The target was the addiction module toxin RelE from Coriobacteriia, possibly a single domain of it: MPSVELRIADEFVEALAEVYSEHVLAGIEMALNSLKLFPESGSPRVRQSLIARYGEGLRQLVVSHFVIVYRYRSNTVDALALVYGPTIV

The starting binder was an antibody Fv: VH: QVQLVQSGAEVKKPGSSVKVSCKASGLTLLYSSMHWVRQAPGQGLEWIGVIYPRDGDTAYNQKFKGRATITADKSTSTAYMELSSLRSEDTAVYYCARNFYIAGVLDWKGNVWGQGTLVTVSS VL: QIQLTQSPSSLSASVGDRVTITCSASSSIDDLYWYQQKPGKAPKAWIYKASRLQSGVPSRFSGSGSGTDYTLTISSLQPEDFATYYCQQYSNDRWTFGGGTKVEIK

Predicted starting complex, target first:
């Protein structure tokens, strides 16, 4: 059974340190764990500003008012950023 | 910012026990691993053990297994380390230290240390 | 159980000198961490994942290495760099520290 590796970038960790709601943190953790099972479940519709900053191949998941920006490649999920605010256009 | 504030210095007799507290502010202990490390005067750092407060899981340096007990109270965001059967060689500064731990991933970016608690064991 | 050996145990150097501290593991490890500790103070996380500086760490510090051999380098020693530096590794929930390297300014 191939296991998906989860890596969490420094910028993501810095953003997590500013999240004080246990409910939101639990949601973020559930989303990260779900990516270990379903790494392609996030939307590939990612804002151009994020692509410019983090490169190609991005996907995103929305958790409350936050967006998890990640990349899945070579059996690895890289959680790259946790961005505040909806990413609607 | 996460800050770790430890209980005050203690003077103990050989054979007694000490319980040092470490209160975290900023984030809940649910997303932390809490380590205990000691440093005898003029010596290096010696790892005692760890607790993962979310699950209550612990691991200990074999040197301290049977004498050290690490616990956490999630409701007060406080970790504790109790060392029993104290001897003069247990005189040291005891530190708590914290890493981020989420979704099975440990991270050193969020590593912070408490200020230390001096425990002096003398007759 | 992995052992970490730091070298040297102490050194004296002048302001402006390039200082290199080594940490050797008894077997291959994935990542190495460095801490700075000043007398009477708690250790501070300094370098993580062998080469990445913690926030607020001056750029004159760098880390390198892989496998068993790791280094911390100060490109131009400053008076505030007088401290003891510890390497540390993590495996199986355990932390293992090196013996420390005391840096004195001569």
């Amino acid at each position: 059974m191939p296991s998906v590796e989860l890596r969490i970038a420094d910028e993501f960790v810095e953003a997590l340190a500013e999240v004080y709601s246990e409910h939101v943190l639990a949601g973020i953790e559930m989303a990260l764990n779900s990516l270990k099972l379903f790494p392609e479940s996030g939307s590939p519709r990612v804002r151009q500003s994020l692509i410019a900053r983090y490169g190609e191949g991005l996907r995103q998941l929305v958790v409350s008012h936050f967006v998890i920006v990640y990349r899945y490649r070579s059996n690895t999920v890289d959680a790259l950023a946790l961005v505040y605010g909806p990413t609607i256009v | 910012q996460v800050q770790l504030v430890q209980s005050g210095a203690e003077v103990k007799k050989p054979g007694s026990s000490v319980k040092v507290s470490c209160k975290a502010s900023g984030l809940t202990l649910l997303y932390s691993s809490m380590h205990w490390v000691r440093q005898a005067p003029g010596q290096g750092l010696e790892w005692i053990g760890v607790i993962y407060p979310r699950d209550g899981d612990t691991a200990y340096n074999q040197k301290f297994k049977g004498r050290a007990t690490i616990t956490a109270d999630k409701s007060t965001s406080t970790a504790y380390m109790e060392l029993s059967s104290l001897r003069s060689e247990d005189t040291a500064v005891y530190y708590c230290a914290r890493n981020f731990y989420i979704a099975g991933v440990l991270d050193w970016k969020g590593n912070v240390w408490g200020q230390g608690t001096l425990v002096t064991v003398s007759s | 159980q992995i052992q970490l050996t730091q070298s040297p145990s102490s050194l004296s150097a002048s302001v402006g000198d390039r200082v290199t501290i080594t940490c050797s593991a008894s077997s291959s490890i994935d990542d190495l961490y460095w801490y700075q500790q000043k007398p009477g103070k708690a250790p501070k996380a300094w370098i993580y994942k062998a080469s990445r500086l913690q926030s607020g760490v001056p750029s004159r510090f760098s880390g390198s290495g892989s496998g068993t051999d790791y280094t911390l380098t100060i490109s131009s020693l400053q008076p505030e760099d007088f401290a003891t530096y510890y390497c540390q590794q993590y495996s199986n929930d355990r932390w293992t520290f090196g013996g420390g390297t005391k840096v004195e300014i001569k």

The site lay mainly on the target's helices, where Val13, Leu16, Leu25 and Leu32, with Ile8 from a strand, formed a nonpolar surface among the acidic Asp10, Glu14, Glu22 and Glu29. The antibody met it chiefly through CDR-H3, while light-chain Tyr48 and Arg52 engaged Asp10. Antibody residues are marked heavy-chain or light-chain, unmarked residues are the target's, and numbering is sequential along each chain. All structures and binding outcomes here were predicted, not measured.

The first variant carried heavy-chain G104V, at a glycine that only grazed Lys36. Placed in the starting baseline, the change seemed unfavorable to predicted binding and was dropped. The variant could not be positioned reliably, so no contacts explained the result, though the loop may have needed glycine's flexibility.

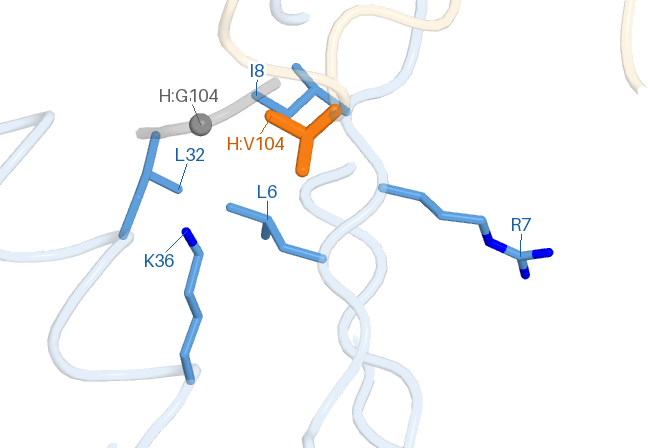
Heavy-chain G104V overlaid on the earlier pose near Ile8, Leu32 and Lys36, with the old side chain gray, the new one orange and target residues blue. Each close-up shows one of several predicted models, with close polar atoms joined by dashes; the description keeps to bonds found in a majority of the models.

Next came heavy-chain A103R with D107I. The alanine had touched Leu32 and hydrogen-bonded through its backbone to Glu29 and Lys36; the aspartate had rested on Val13, near the like charge of Asp10. The pair did not appreciably change predicted binding, and the baseline stood. In a shifted pose, the isoleucine met Val13 and Leu16, the arginine merely brushed Glu29, and light-chain Arg52 paired with Glu14. Gains and losses may have cancelled.

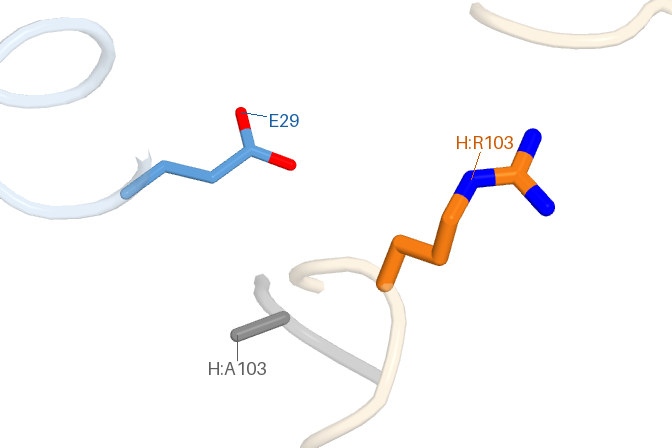
Heavy-chain A103R beside Glu29, with the old binder overlaid on the new pose.

Heavy-chain F100V removed a ring that lay against Val13 and Leu16. Its computed affinity came out behind the baseline's, so phenylalanine stayed. No dependable pose emerged, but valine was plausibly too short to cover that surface.

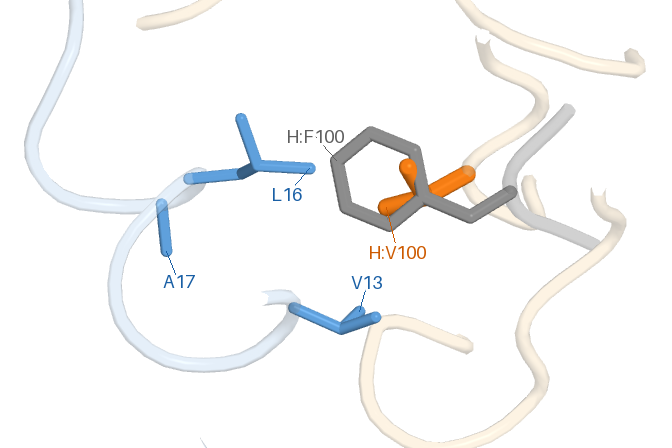
Heavy-chain F100V near Val13, Leu16 and Ala17.

Heavy-chain I102F replaced an isoleucine that touched Leu16 and Glu29. The modelled grip tightened greatly, and this variant became the baseline. The pose shifted, and the ring kept those partners while reaching Ile8, Ile28 and Leu32. Heavy-chain Phe100 gained Leu25 and heavy-chain Tyr31 hydrogen-bonded to Glu29, although heavy-chain Ala103 lost its bond to Glu29 and its contact with Leu32. The larger side chain probably filled a nonpolar hollow that isoleucine had left partly empty.

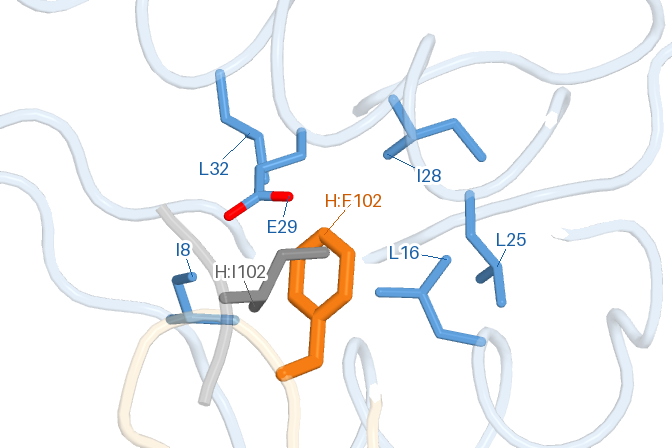
Heavy-chain I102F among Ile8, Leu16, Leu25, Ile28, Glu29 and Leu32.

Heavy-chain F102Y added a hydroxyl to that ring, while D107R replaced an aspartate now lying against Glu14 and Ala17. In silico, the pair looked like a downgrade and was set aside. The tyrosine hydrogen-bonded to the backbone of Leu25 and Glu29 but lost Ile8, Ile28 and Leu32; the arginine formed a salt bridge with Glu18. The polar gains apparently did not repay the lost packing, though neither change was tested alone.

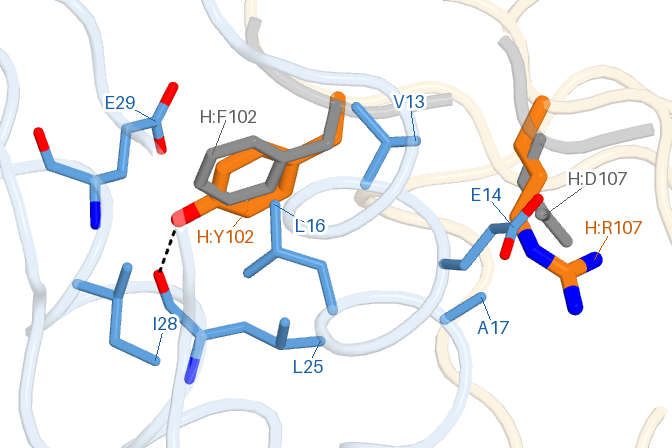
Heavy-chain F102Y and D107R with Glu14, Leu16, Ala17, Leu25 and Glu29.

Heavy-chain L29F altered a CDR-H1 leucine that had no lasting contact with the target. It seemed favorable to predicted binding and joined the baseline. The backbones of heavy-chain Phe29 and its neighbor, heavy-chain Leu30, now hydrogen-bonded to Glu22, and heavy-chain Thr28 settled against Tyr20 and Leu25. The ring probably acted indirectly, by repositioning the loop.

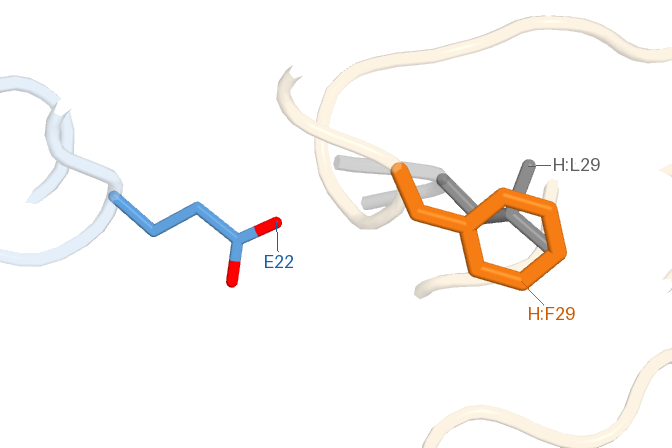
Heavy-chain L29F near Glu22.

Another variant combined heavy-chain Y31F and R54S. The tyrosine had touched Glu22 and Leu25 and hydrogen-bonded to Glu29 and the Ala26 backbone; the arginine had formed a salt bridge with Glu29. Together the changes hurt predicted binding and were discarded. Phenylalanine preserved the packing, but the hydrogen bonds and salt bridge disappeared. This suggested that polar partners around Glu29 mattered, without showing which mattered more.

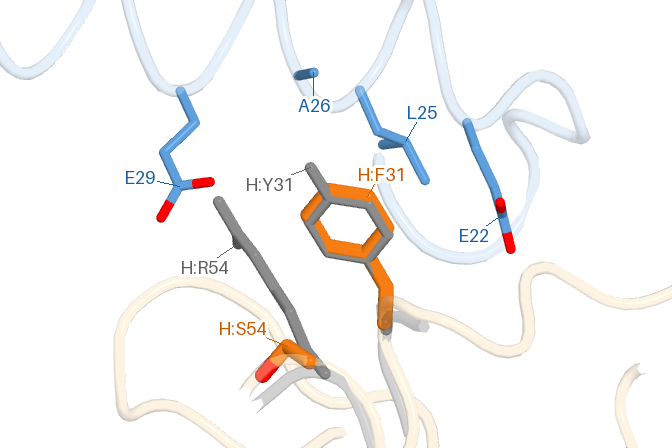
Heavy-chain Y31F and R54S with Glu22, Leu25, Ala26 and Glu29.

Heavy-chain F100Y modified the ring covering Val13, Leu16, Ala17 and Leu25. Its computed affinity came out far behind, leaving the baseline unchanged. Tyrosine gained a hydrogen bond to the Leu16 backbone but lost Leu25. Accommodating a hydroxyl on this nonpolar surface, away from water, probably cost more than the bond returned.

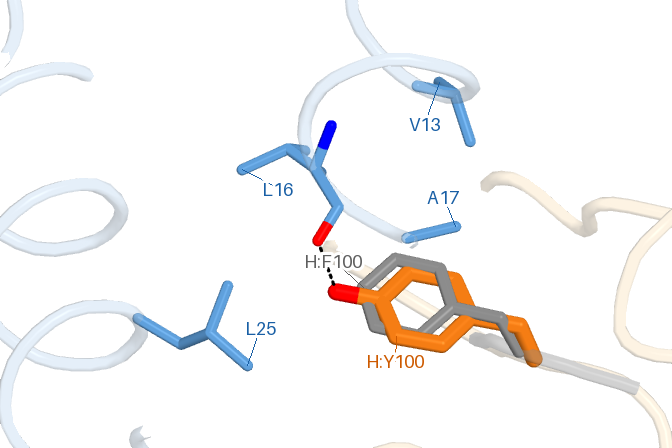
Heavy-chain F100Y with Val13, Leu16, Ala17 and Leu25.

Heavy-chain F29Y made the same substitution at a residue that engaged Glu22 only through its backbone. The modelled grip neither tightened nor loosened, and phenylalanine was retained. The backbone bond persisted, consistent with either ring supporting the same loop shape.

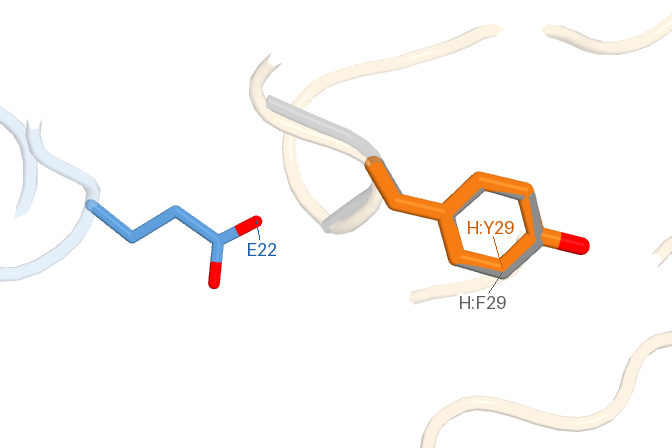
Heavy-chain F29Y near Glu22.

Heavy-chain L106T exchanged a CDR-H3 leucine that just skimmed Val13. Computationally it looked like a wash and was not kept. Threonine made no stable contact, suggesting that this position contributed little to recognition.

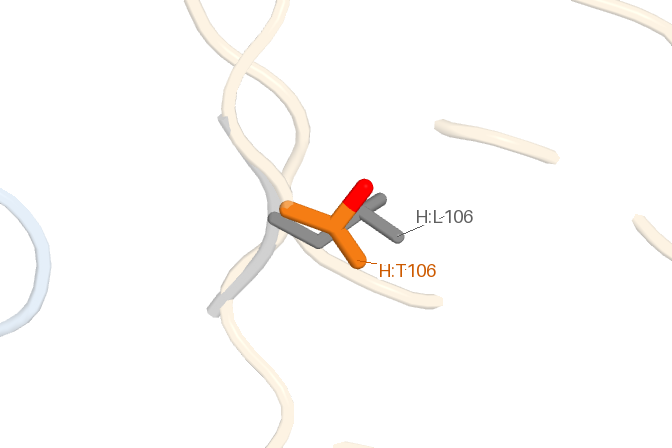
Heavy-chain L106T, with no target residue close enough to be drawn.

Heavy-chain A103R then appeared alone, at an alanine now only lightly touching Ile8 and Glu29. It seemed inconsequential for predicted binding, and alanine remained. Arginine pressed against both residues, formed a salt bridge with Glu29 and hydrogen-bonded to Asn33. However, heavy-chain Phe102 lost Leu25 and Ile28, and light-chain Arg52 lost its salt bridge to Asp10, which may have offset the gains.

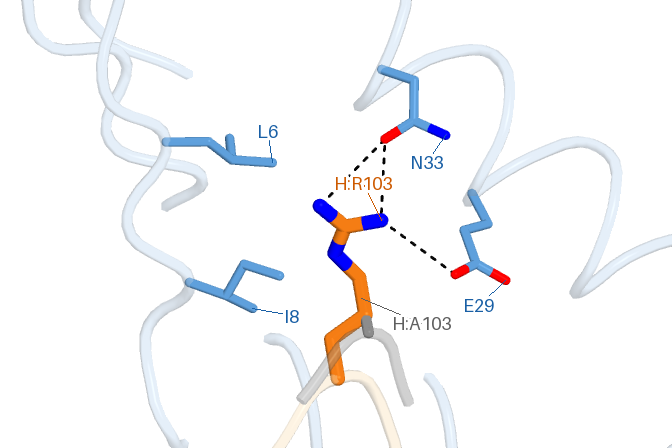
Heavy-chain A103R with Leu6, Ile8, Glu29 and Asn33.

Heavy-chain A103M changed the same alanine, alongside G110S at a glycine without steady target contact. The pair helped predicted binding and was carried forward. Methionine lay against Ile8, Glu29 and Leu32, while serine found no lasting partner. The added packing was the more obvious explanation, but an effect of serine on the loop could not be excluded.

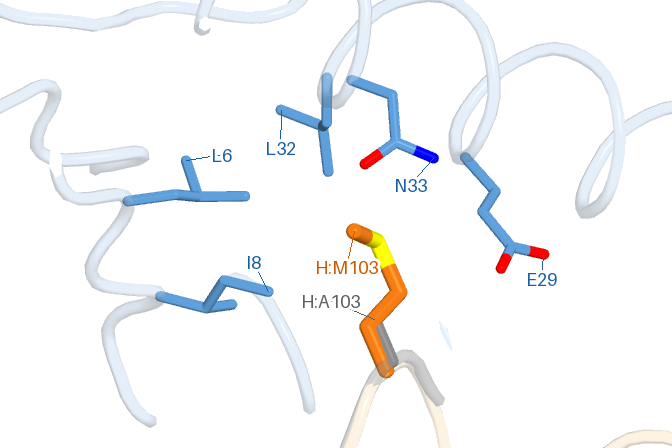
Heavy-chain A103M with Ile8, Glu29, Leu32 and Asn33.

Heavy-chain T28S and M103A trimmed both the threonine resting on Tyr20, Glu22 and Leu25 and that methionine. The computed affinity came out behind the baseline's, and neither change was kept. Serine only brushed the threonine's partners and Val19, and alanine scarcely reached Ile8. Lost packing at either position could have been responsible.

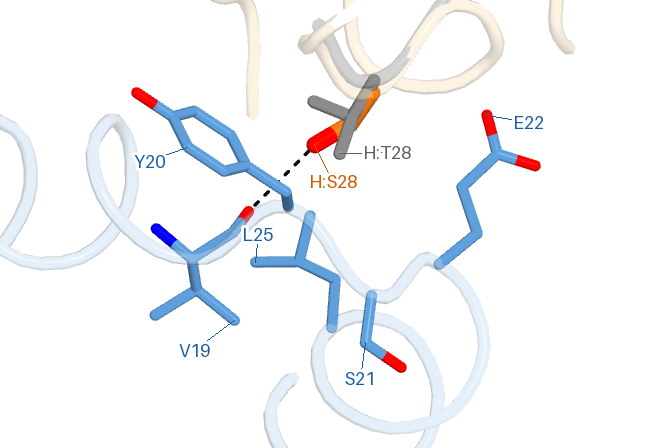
Heavy-chain T28S with Val19, Tyr20, Glu22 and Leu25.

Heavy-chain M103L and D107N replaced the methionine on Ile8, Glu29 and Leu32 and the aspartate on Glu14 and Ala17. The modelled grip loosened, so the baseline held. Leucine kept methionine's partners, while asparagine removed the like-charge pairing with Glu14 but touched only Ala17. These contacts did not clearly explain the decline.

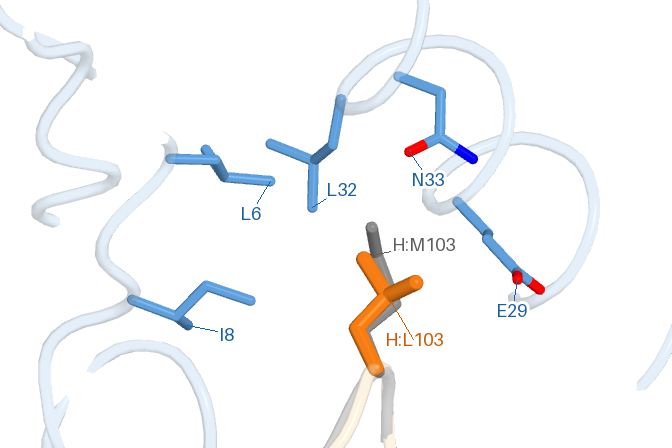
Heavy-chain M103L with Ile8, Glu29, Leu32 and Asn33.

Heavy-chain F100Y and F102L altered the ring over Val13, Leu16, Ala17 and Leu25 together with the ring reaching Ile8, Ile28 and Leu32. In silico, this looked like a severe downgrade and was rejected. Tyrosine retained only Leu16 and Ala17, and leucine only Leu16 and Glu29. CDR-H1 also lost its hydrogen bonds to Glu22 and Ala26, suggesting that disturbing the center unsettled the rim.

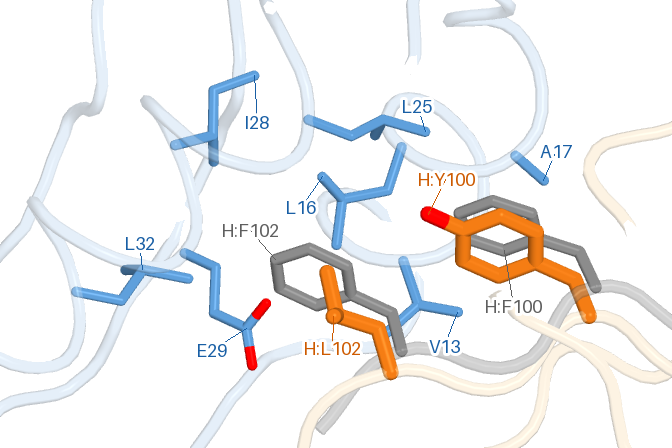
Heavy-chain F100Y and F102L with Val13, Leu16, Leu25, Ile28 and Leu32.

The best design thus carried heavy-chain L29F, I102F, A103M and G110S. Its interface was confidently modelled, and it was predicted to bind far better than the start.

Its sequence was: VH: QVQLVQSGAEVKKPGSSVKVSCKASGLTFLYSSMHWVRQAPGQGLEWIGVIYPRDGDTAYNQKFKGRATITADKSTSTAYMELSSLRSEDTAVYYCARNFYFMGVLDWKSNVWGQGTLVTVSS VL: QIQLTQSPSSLSASVGDRVTITCSASSSIDDLYWYQQKPGKAPKAWIYKASRLQSGVPSRFSGSGSGTDYTLTISSLQPEDFATYYCQQYSNDRWTFGGGTKVEIK

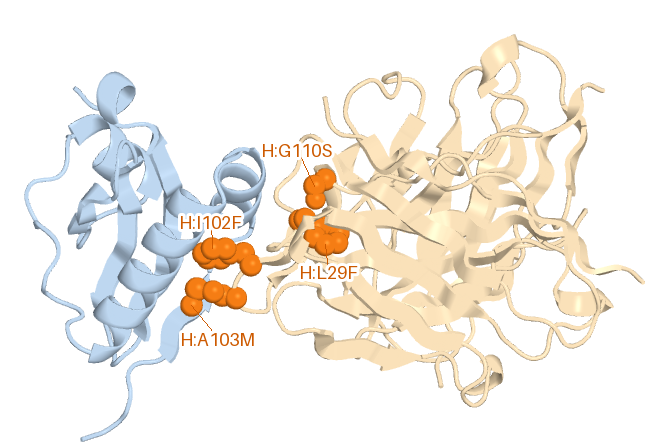
The whole final complex, with the target pale blue, the binder pale orange and side chains differing from the start as orange spheres.

Overall, the predictions favored a nonpolar center with a polar rim. Phenylalanines at heavy-chain positions 100 and 102 carried the center, covering the surface around Leu16 and Leu25. Heavy-chain Met103, adopted together with heavy-chain Ser110, added packing on Ile8 and Leu32. At the rim, the favored arrangement had an aromatic residue at heavy-chain position 29, heavy-chain Thr28 against Tyr20, and a hydrogen-bond donor and a cation, heavy-chain Tyr31 and Arg54, facing Glu29. Light-chain Lys49 paired with Asp10 in the final model, though that position was never varied.

The predictions disfavored valine and especially tyrosine at heavy-chain position 100, valine in place of heavy-chain Gly104, and variants that gave up heavy-chain Phe102 or stripped Glu29 of its polar partners. New hydrogen bonds and salt bridges brought no predicted benefit when either central phenylalanine position lost its packing.